Q: Which surface does this nanobody cover on its target, 30S ribosomal protein S21 from Rhodobacterales?

The target is: MSVIIKTDAFVTAEVLALVTRERQSALSLREWQHRLAGYGYSLRDTDQGTVLETLPHHVKVCVLPPELCA

The starting nanobody is: QWQLVESGGGLVQAGGSLRLSCTASGFTFSDRSMGWYRQTAGNEREWVAFILDDGWTEYADSVKGRFTISRDNAKNTVYLQMNSLKPEDTAVYYCATLPFYRGEGARYDRYWGQGTPVTVSS

Predicted structure:
């Protein structure tokens, strides 16, 4: 059974805005990951790109735009 | 007891403007990111714009350049200035908190207002 978190269109947009803001504030990718963990999100690198997930259950939210991860 | 109260909706002719307000109480408003959403009869609610706790904004493509979200933390209020209105903007508009807090982990407690109807006539 899926985790109680439902990923829909406007939740993804809201979380991407947060992720983008935190990227711009972070001095490094490690700092970015740490900031996101404080909101309950993590990043996972895959062959298909960087995946944003919720914690603690690692439920996929989306694949991040590649330019955000550069 | 938290509360979100929208106001400013009404009937307006196409090309007109409206300013929606949403006043919050019962939580620390300055810590919360806020959004405006809308729903037409028989359809799912859709996002319109949101503003993060530090003032960062994002807009749906359908409203970019026409709508502006803003906040006044001293008044516990978020606004939606809607310009160049079109009949397809007709909907019930809702304000809501975004589902995250700084330092709280993923949060899915979202607060919704009651909605304020907007009708744009041709």
């Amino acid at each position: 059974m899926s985790v109680i978190i439902k990923t829909d269109a406007f939740v993804t947009a809201e979380v991407l805005a947060l992720v983008t803001r935190e990227r711009q504030s972070a001095l490094s990718l490690r700092e970015w990951q740490h900031r996101l963990a404080g909101y309950g999100y993590s990043l996972r690198d895959t062959d298909q790109g960087t995946v944003l997930e919720t914690l603690p259950h690692h439920v996929k939210v989306c694949v991040l735009p590649p330019e955000l991860c550069a | 007891q938290w509360q979100l109260v929208e106001s400013g909706g009404g009937l307006v002719q196409a090309g007109g403007s409206l300013r929606l307000s949403c006043t919050a109480s019962g939580f620390t408003f300055s810590d919360r990111s806020m959004g405006w959403y809308r729903q037409t009869a028989g359809n799912e609610r859709e996002w319109v714009a949101f503003i993060l706790d530090d003032g960062w904004t994002e807009y749906a493509d359908s409203v970019k350049g026409r709508f502006t979200i803003s906040r006044d933390n001293a008044k516990n209020t978020v606004y939606l200035q809607m310009n160049s209105l079109k009949p397809e903007d007709t909907a019930v508009y809702y304000c809501a908190t975004l589902p995250f807090y700084r330092g709280e982990g993923a949060r899915y407690d979202r607060y919704w207002g009651q909605g304020t109807p907007v009708t744009v006539s041709s």

A: Mainly one helical face, from target Phe10 through Glu14 and Arg21 to Gln24, plus a patch around Tyr39. All structures and binding outcomes here are computed, not measured. Numbering runs sequentially along each chain, without an antibody scheme.

Q: Binder Phe100 rests against target Glu14, Val15 and Leu18, while Gly103 grazes target Gly38. Is F100L/G103Y likely to gain or lose affinity?

A: Likely to lose it, by prediction. The candidate has no reliable pose, so contacts cannot explain why. The parent sequence, meaning the best so far, stays unchanged.

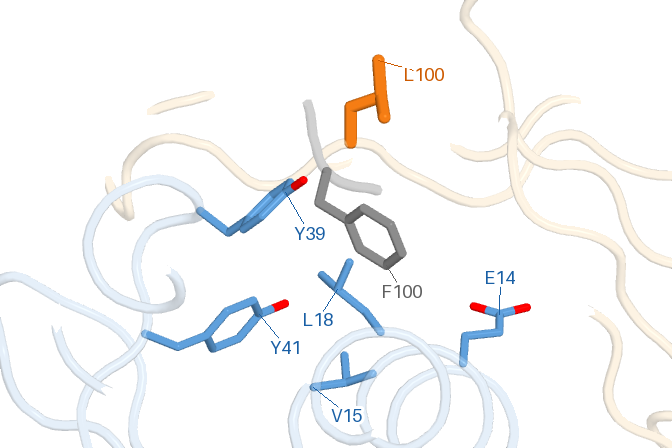
F100L near target Glu14, Val15 and Leu18, with the old side chain gray, the new orange and target residues blue. The close-ups each come from a single predicted structure, whose polar contacts are dashed; the text goes by what most predictions agree on, which may be fewer bonds.

Q: Binder Asp53 forms a salt bridge with target Arg21, and Ala106 skims target Tyr39 and Gly40. Does D53Q/A106M enhance binding?

A: No, predicted binding falls sharply, and no dependable complex emerges. Neutral glutamine cannot keep the charge pairing, though methionine's bulk may also matter.

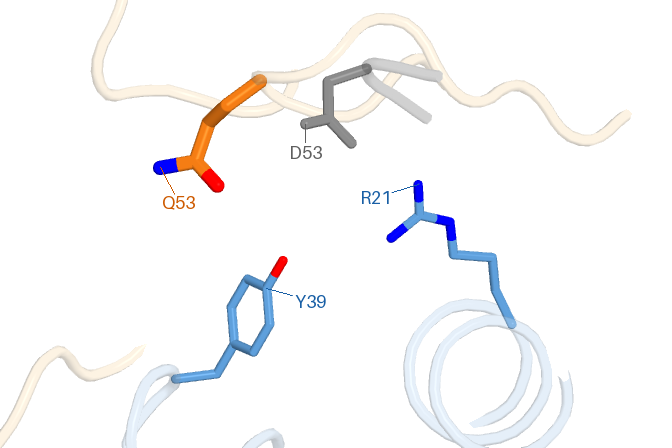
D53Q beside target Arg21 and Tyr39.

Q: Does F100S/G103N, replacing the binder's ring on the helix and its glycine near target Gly38, leave affinity intact?

A: No, computed affinity drops. The placement is uncertain, but small, polar serine plausibly covers target Val15 and Leu18 poorly. Asparagine's share is unknown.

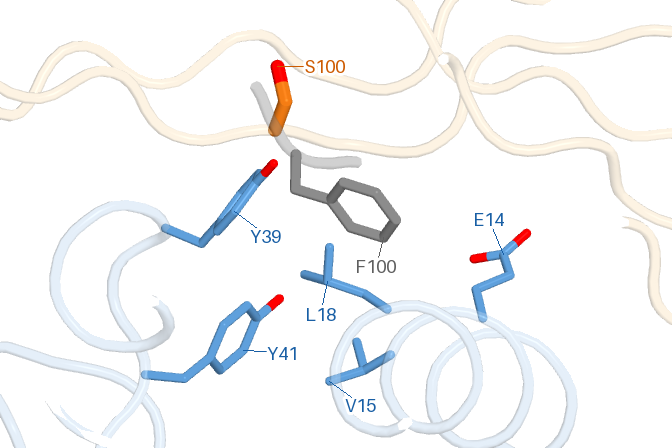
F100S laid onto the parent's pose, near target Glu14, Val15 and Leu18.

Q: F100S/Y101M removes that same ring along with binder Tyr101, which brushes target Tyr39. Does it damage the interface?

A: Yes, binding is expected to suffer badly. Without a trustworthy pose, one can only suggest that losing adjacent aromatics costs both packing and support for the CDR3 loop.

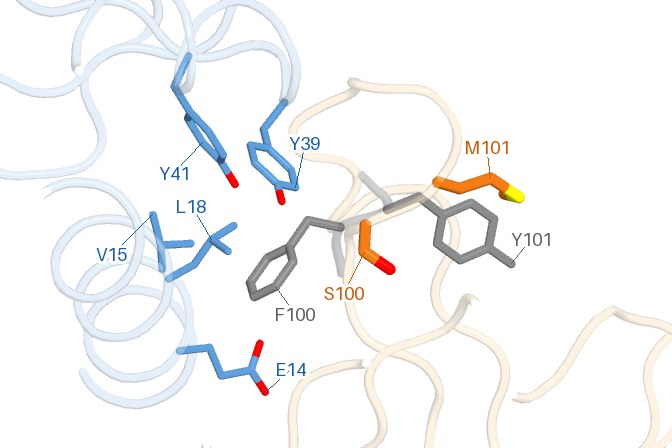
F100S/Y101M near target Glu14, Leu18 and Tyr39.

Q: Binder Phe50 covers target Ala13, Glu14 and Ala17, and Tyr108 meets target Ile5. Does F50N/Y108N bind less well than the parent sequence?

A: Yes, far less well in the prediction, with no settled pose. Alanines leave a shallow, nonpolar surface that probably suits a ring better than asparagine, although either mutation could be responsible.

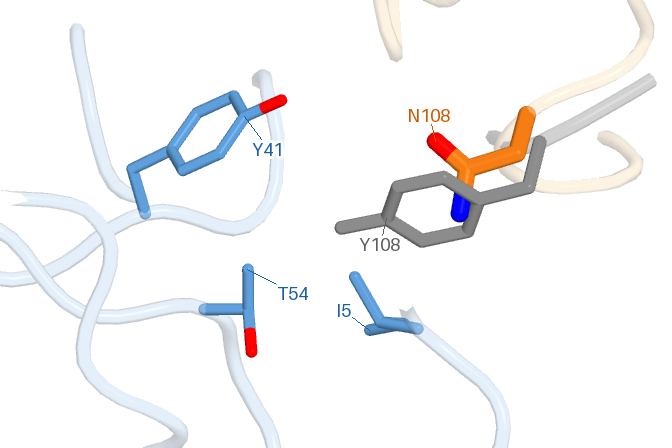
Y108N laid onto the parent's pose, near target Ile5, Tyr41 and Thr54.

Q: F100Y/Y108W alters the rings lying against the helix and target Ile5. Is affinity likely to rise or fall?

A: It is predicted to fall, and the geometry is unresolved. Staying aromatic is apparently not enough; the added hydroxyl or the larger indole may fit poorly.

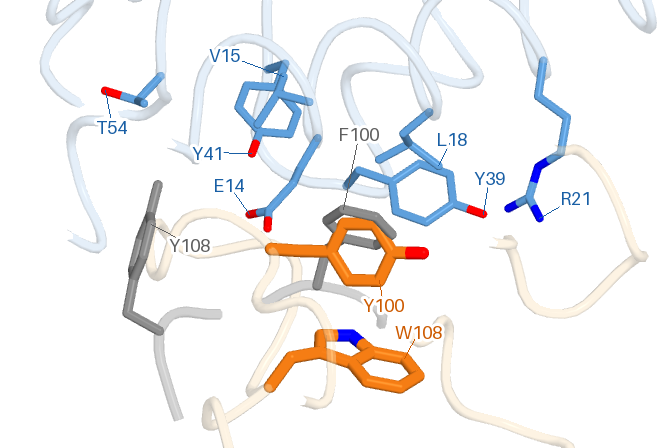
F100Y/Y108W with target Glu14, Leu18, Tyr39 and Tyr41.

Q: Binder Glu58 hardly reaches target Ala17, and Gly103 hardly reaches target Gly38. Does E58L/G103Y enhance binding?

A: Yes, modelled binding improves, and this becomes the parent sequence. Leu58 packs against target Ala17, while Tyr103 lightly borders target Ala37 through Gly40. Binder Trp56 gains contact with target Ala17 and a hydrogen bond to Gln24, though binder Tyr37 and Tyr108 lose their packing against target Glu14 and Ile5. Leucine probably suits alanine's methyl group better than a carboxylate does, but either mutation may contribute.

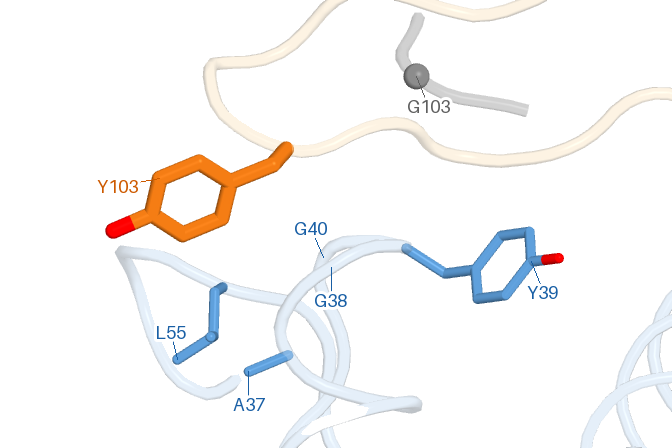
G103Y near target Ala37, Gly38 and Tyr39, with the old binder laid onto the new pose.

Q: Binder Leu58 now sits on target Ala17, while Glu104 has no lasting partner. Does L58F/E104G leave affinity as it is?

A: No, predicted affinity actually increases, and both mutations carry forward. Phe58 spans target Ala17 and Thr20. Gly104 still has no partner, but binder Tyr103 forms a backbone hydrogen bond with target Gly38. Binder Trp56 gives up target Ala17, Thr20 and the Gln24 hydrogen bond. Broader coverage, a more flexible loop, or both could explain the gain.

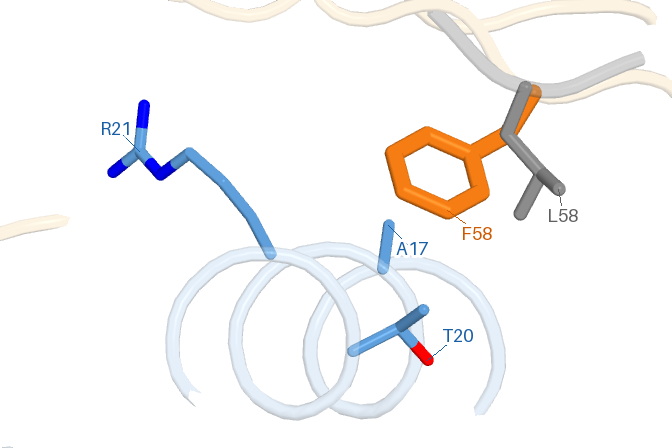
L58F beside target Ala17, Thr20 and Arg21.

Q: Binder Leu98 touches target Glu14. Binder Arg110 forms a salt bridge with that glutamate and leans on target Phe10. Does L98Y/R110G damage the interface?

A: Yes, predicted binding suffers greatly, leaving no credible pose. Glycine removes the countercharge to Glu14, and tyrosine may crowd the same spot.

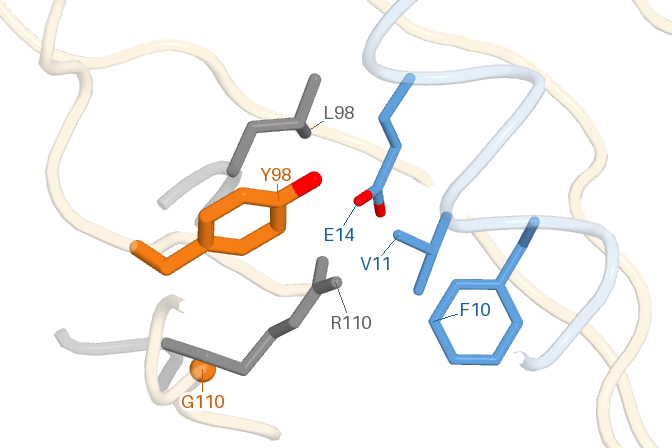
L98Y/R110G laid onto the parent's pose, near target Phe10, Val11 and Glu14.

Q: R102P/R110Y replaces that same arginine and binder Arg102, which packs against and hydrogen bonds to target Tyr39. Does this candidate bind less well?

A: Yes, much less well by computation, with no clear placement. Tyrosine cannot supply the positive charge, and proline may distort CDR3.

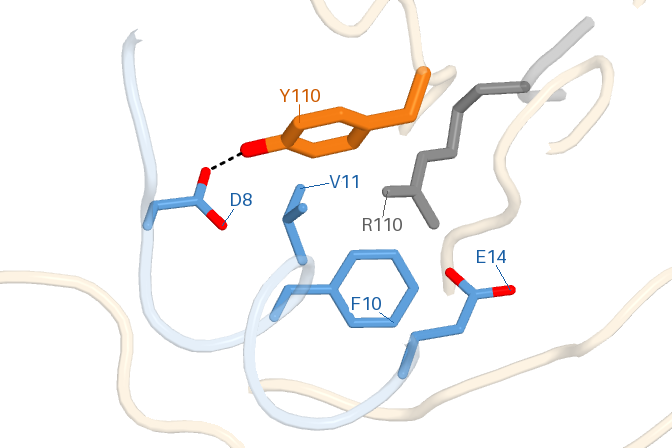
R110Y near target Asp8, Phe10 and Glu14.

Q: Binder Trp56 lies against target Arg21 and Gln24, and Phe100 against target Glu14 and Leu18. Is W56Y/F100L likely to gain or lose affinity?

A: A gain is predicted, making this the parent sequence. Both smaller side chains keep those partners. Binder Leu52 adds target Ala17, Tyr103 adds target Arg35, and the backbone bond to target Gly38 passes to Gly104, while Arg102 loses its hold on target Tyr39. Less bulk may let the loops settle differently. Leu100 and Tyr103 fare worse together in the starting sequence, so their surroundings appear to matter.

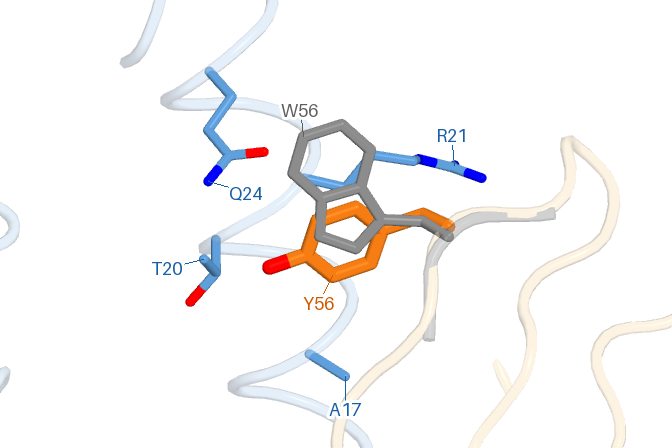
W56Y beside target Thr20, Arg21 and Gln24.

Q: Binder Phe58 contacts target Ala17, and Tyr103 covers target Arg35, Gly38 and Tyr39. Does F58Y/Y103S enhance binding?

A: No, it reduces predicted binding. Tyr58 reaches target Leu16 as well as Ala17, but Ser103 only grazes target Gly38 and Tyr39. Binder Leu100 trades target Leu18 for Val15. Losing the ring at 103 plausibly outweighs any added contact.

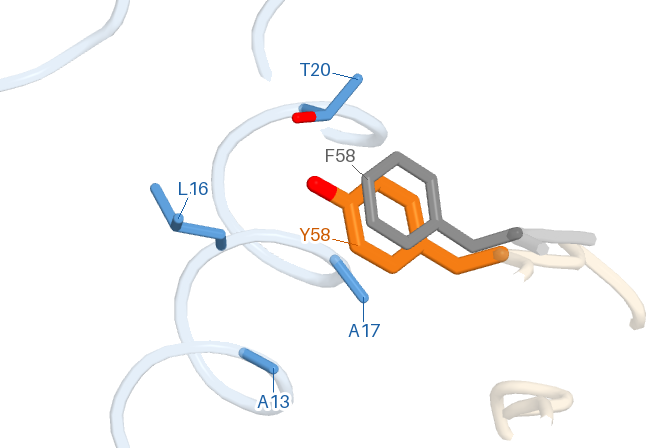
F58Y near target Leu16, Ala17 and Thr20.

Q: L100F/Y103G restores two starting residues, replacing the leucine on target Glu14 and Leu18 and the tyrosine on the Arg35 patch. Is affinity intact?

A: No, expected affinity drops. Phe100 retains only target Leu18, Gly103 makes no stable contact, and binder Leu52 leaves target Ala17. This again suggests a useful ring at 103, without isolating it.

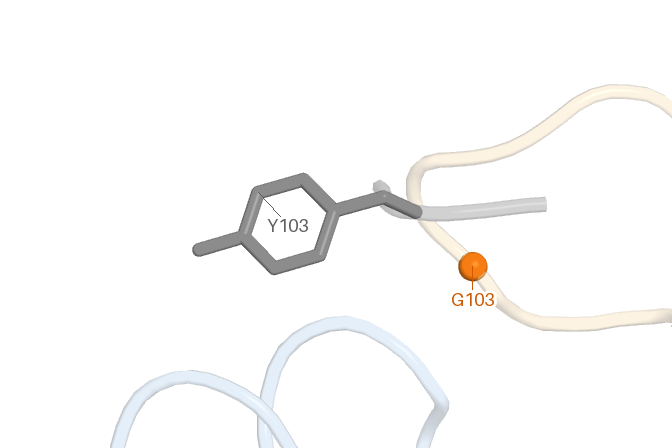
Y103G with the old binder laid onto the new pose and no target residue close enough to draw.

Q: Binder Phe50 lies over target Ala13, Glu14 and Ala17, while Asp54 packs and pairs charges with target Arg21. Does F50N/D54W harm the interface?

A: Yes, severely, according to the prediction. No pose is convincing, but giving up both a nonpolar cover and a salt bridge is a plausible cause.

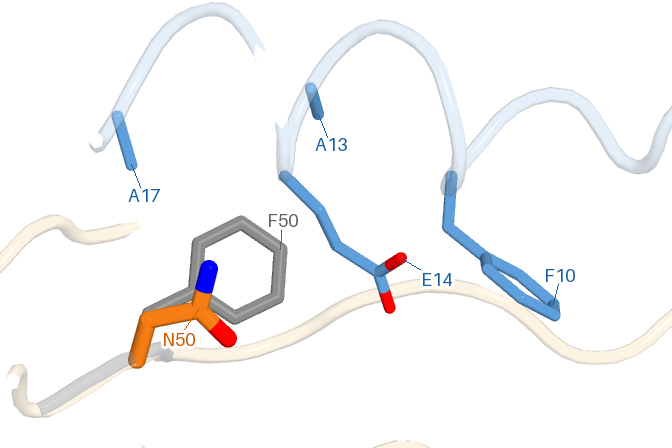
F50N laid onto the parent's pose, near target Ala13, Glu14 and Ala17.

Q: Binder Pro99 just brushes target Glu14, and Leu100 contacts target Glu14 and Leu18. Does P99A/L100D bind less well than the parent sequence?

A: Yes, modelled binding is weaker. Ala99's backbone hydrogen bonds to target Glu14, which Asp100 scarcely touches. New packing appears at target Phe10, Leu16 and Thr20, but binder Tyr37 loses its hydrogen bond, and binder Trp47 and Phe50 lose some packing. Aspartate probably sits badly between a like charge and a hydrophobic patch.

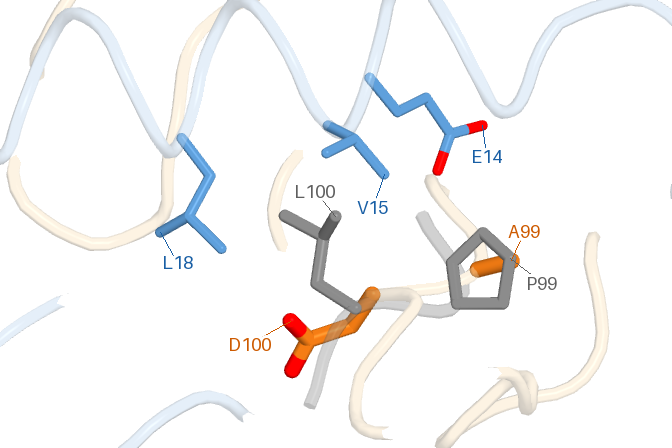
P99A/L100D beside target Glu14, Val15 and Leu18.

Q: F50I/P99S changes the ring over target Ala13, Glu14 and Ala17, and the proline beside Glu14. Is a gain or loss of affinity likely?

A: A large loss is predicted. Ile50 keeps target Ala13 and Glu14 but misses Ala17, and Ser99 has no steady partner. Binder Phe58 gains target Leu16, while Tyr103 loses target Arg35. Branched isoleucine may cover less than a flat ring, and serine may loosen the loop.

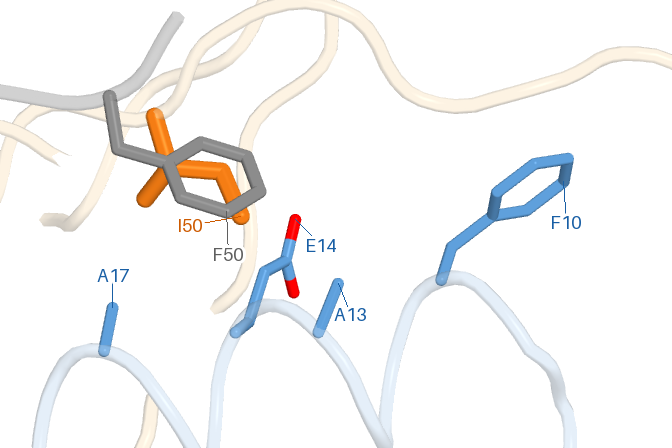
F50I near target Ala13, Glu14 and Ala17.

Q: F50Y/R102Y alters that same ring and binder Arg102, now only skimming target Gly38 and Tyr39. Does it enhance binding?

A: No, computed binding is greatly reduced. Tyr50 keeps the ring's partners, Tyr102 packs against target Tyr39, and binder Arg45 reaches target Phe10. However, CDR3 loses packing on target Leu18 and Arg35 and its backbone bond to Gly38. Either mutation might displace the loop.

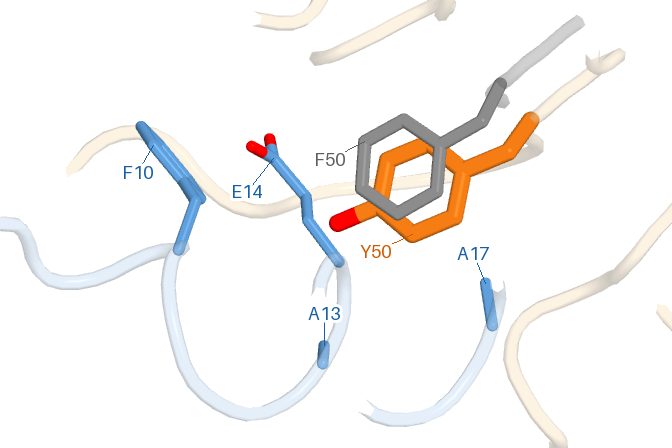
F50Y near target Phe10, Ala13, Glu14 and Ala17.

Q: With binder Phe58 on target Ala17 and Pro99 at the edge of target Glu14, does F58Q/P99S leave affinity intact?

A: No, predicted affinity drops steeply. Neither new residue holds a target contact, and the nanobody sits differently. Lost nonpolar packing, lost proline rigidity, or both may be responsible.

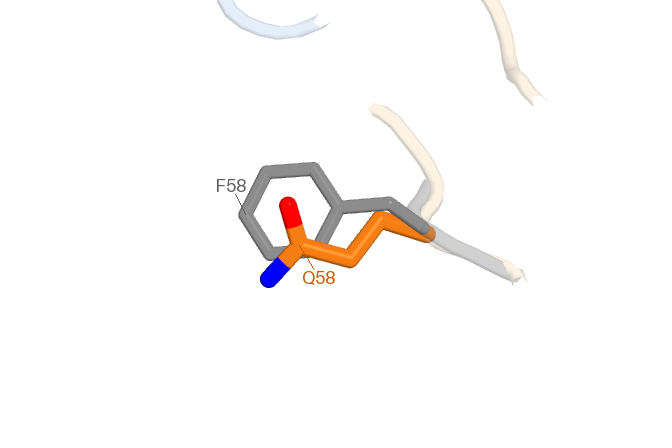
F58Q with the old binder laid onto the new pose and no target residue within drawing range.

Q: Which candidate ranks highest overall?

A: The one carrying W56Y/E58F/F100L/G103Y/E104G. It is predicted to bind far better than the start, with moderate confidence in the modelled interface.

Its sequence is: QWQLVESGGGLVQAGGSLRLSCTASGFTFSDRSMGWYRQTAGNEREWVAFILDDGYTFYADSVKGRFTISRDNAKNTVYLQMNSLKPEDTAVYYCATLPLYRYGGARYDRYWGQGTPVTVSS

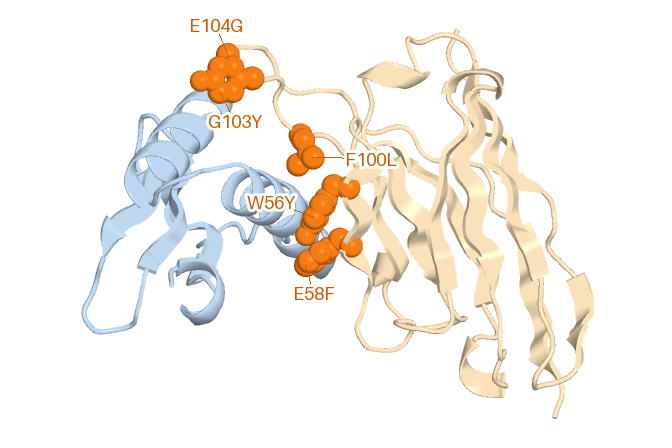
The whole final complex, with the target pale blue, the binder pale orange and side chains that differ from the start as orange spheres.

Q: What does this target want from a binder?

A: The predictions favor nonpolar cover along the helix, with partners for its charges. Binder Tyr37, Trp47 and Trp112 surround target Phe10. Target Glu14 takes a salt bridge from Arg110, a hydrogen bond from Tyr37 and packing from Leu98. Target Arg21 pairs with binder Asp53 and Asp54, flanked by Leu52 and Tyr56.

They also favor phenylalanines at binder positions 50 and 58 over target Ala17 and, in this setting, leucine at 100 against target Leu18. On the neighboring patch, binder Tyr103 covers target Arg35, Gly38 and Tyr39, and Gly104 supplies a backbone hydrogen bond.

Because the mutations come in pairs, individual blame is tentative. Still, the predictions disfavor replacing binder Phe50 or Pro99, removing the charges at 53, 54 or 110, putting glutamine at 58 or serine or aspartate at 100, and shrinking Tyr103.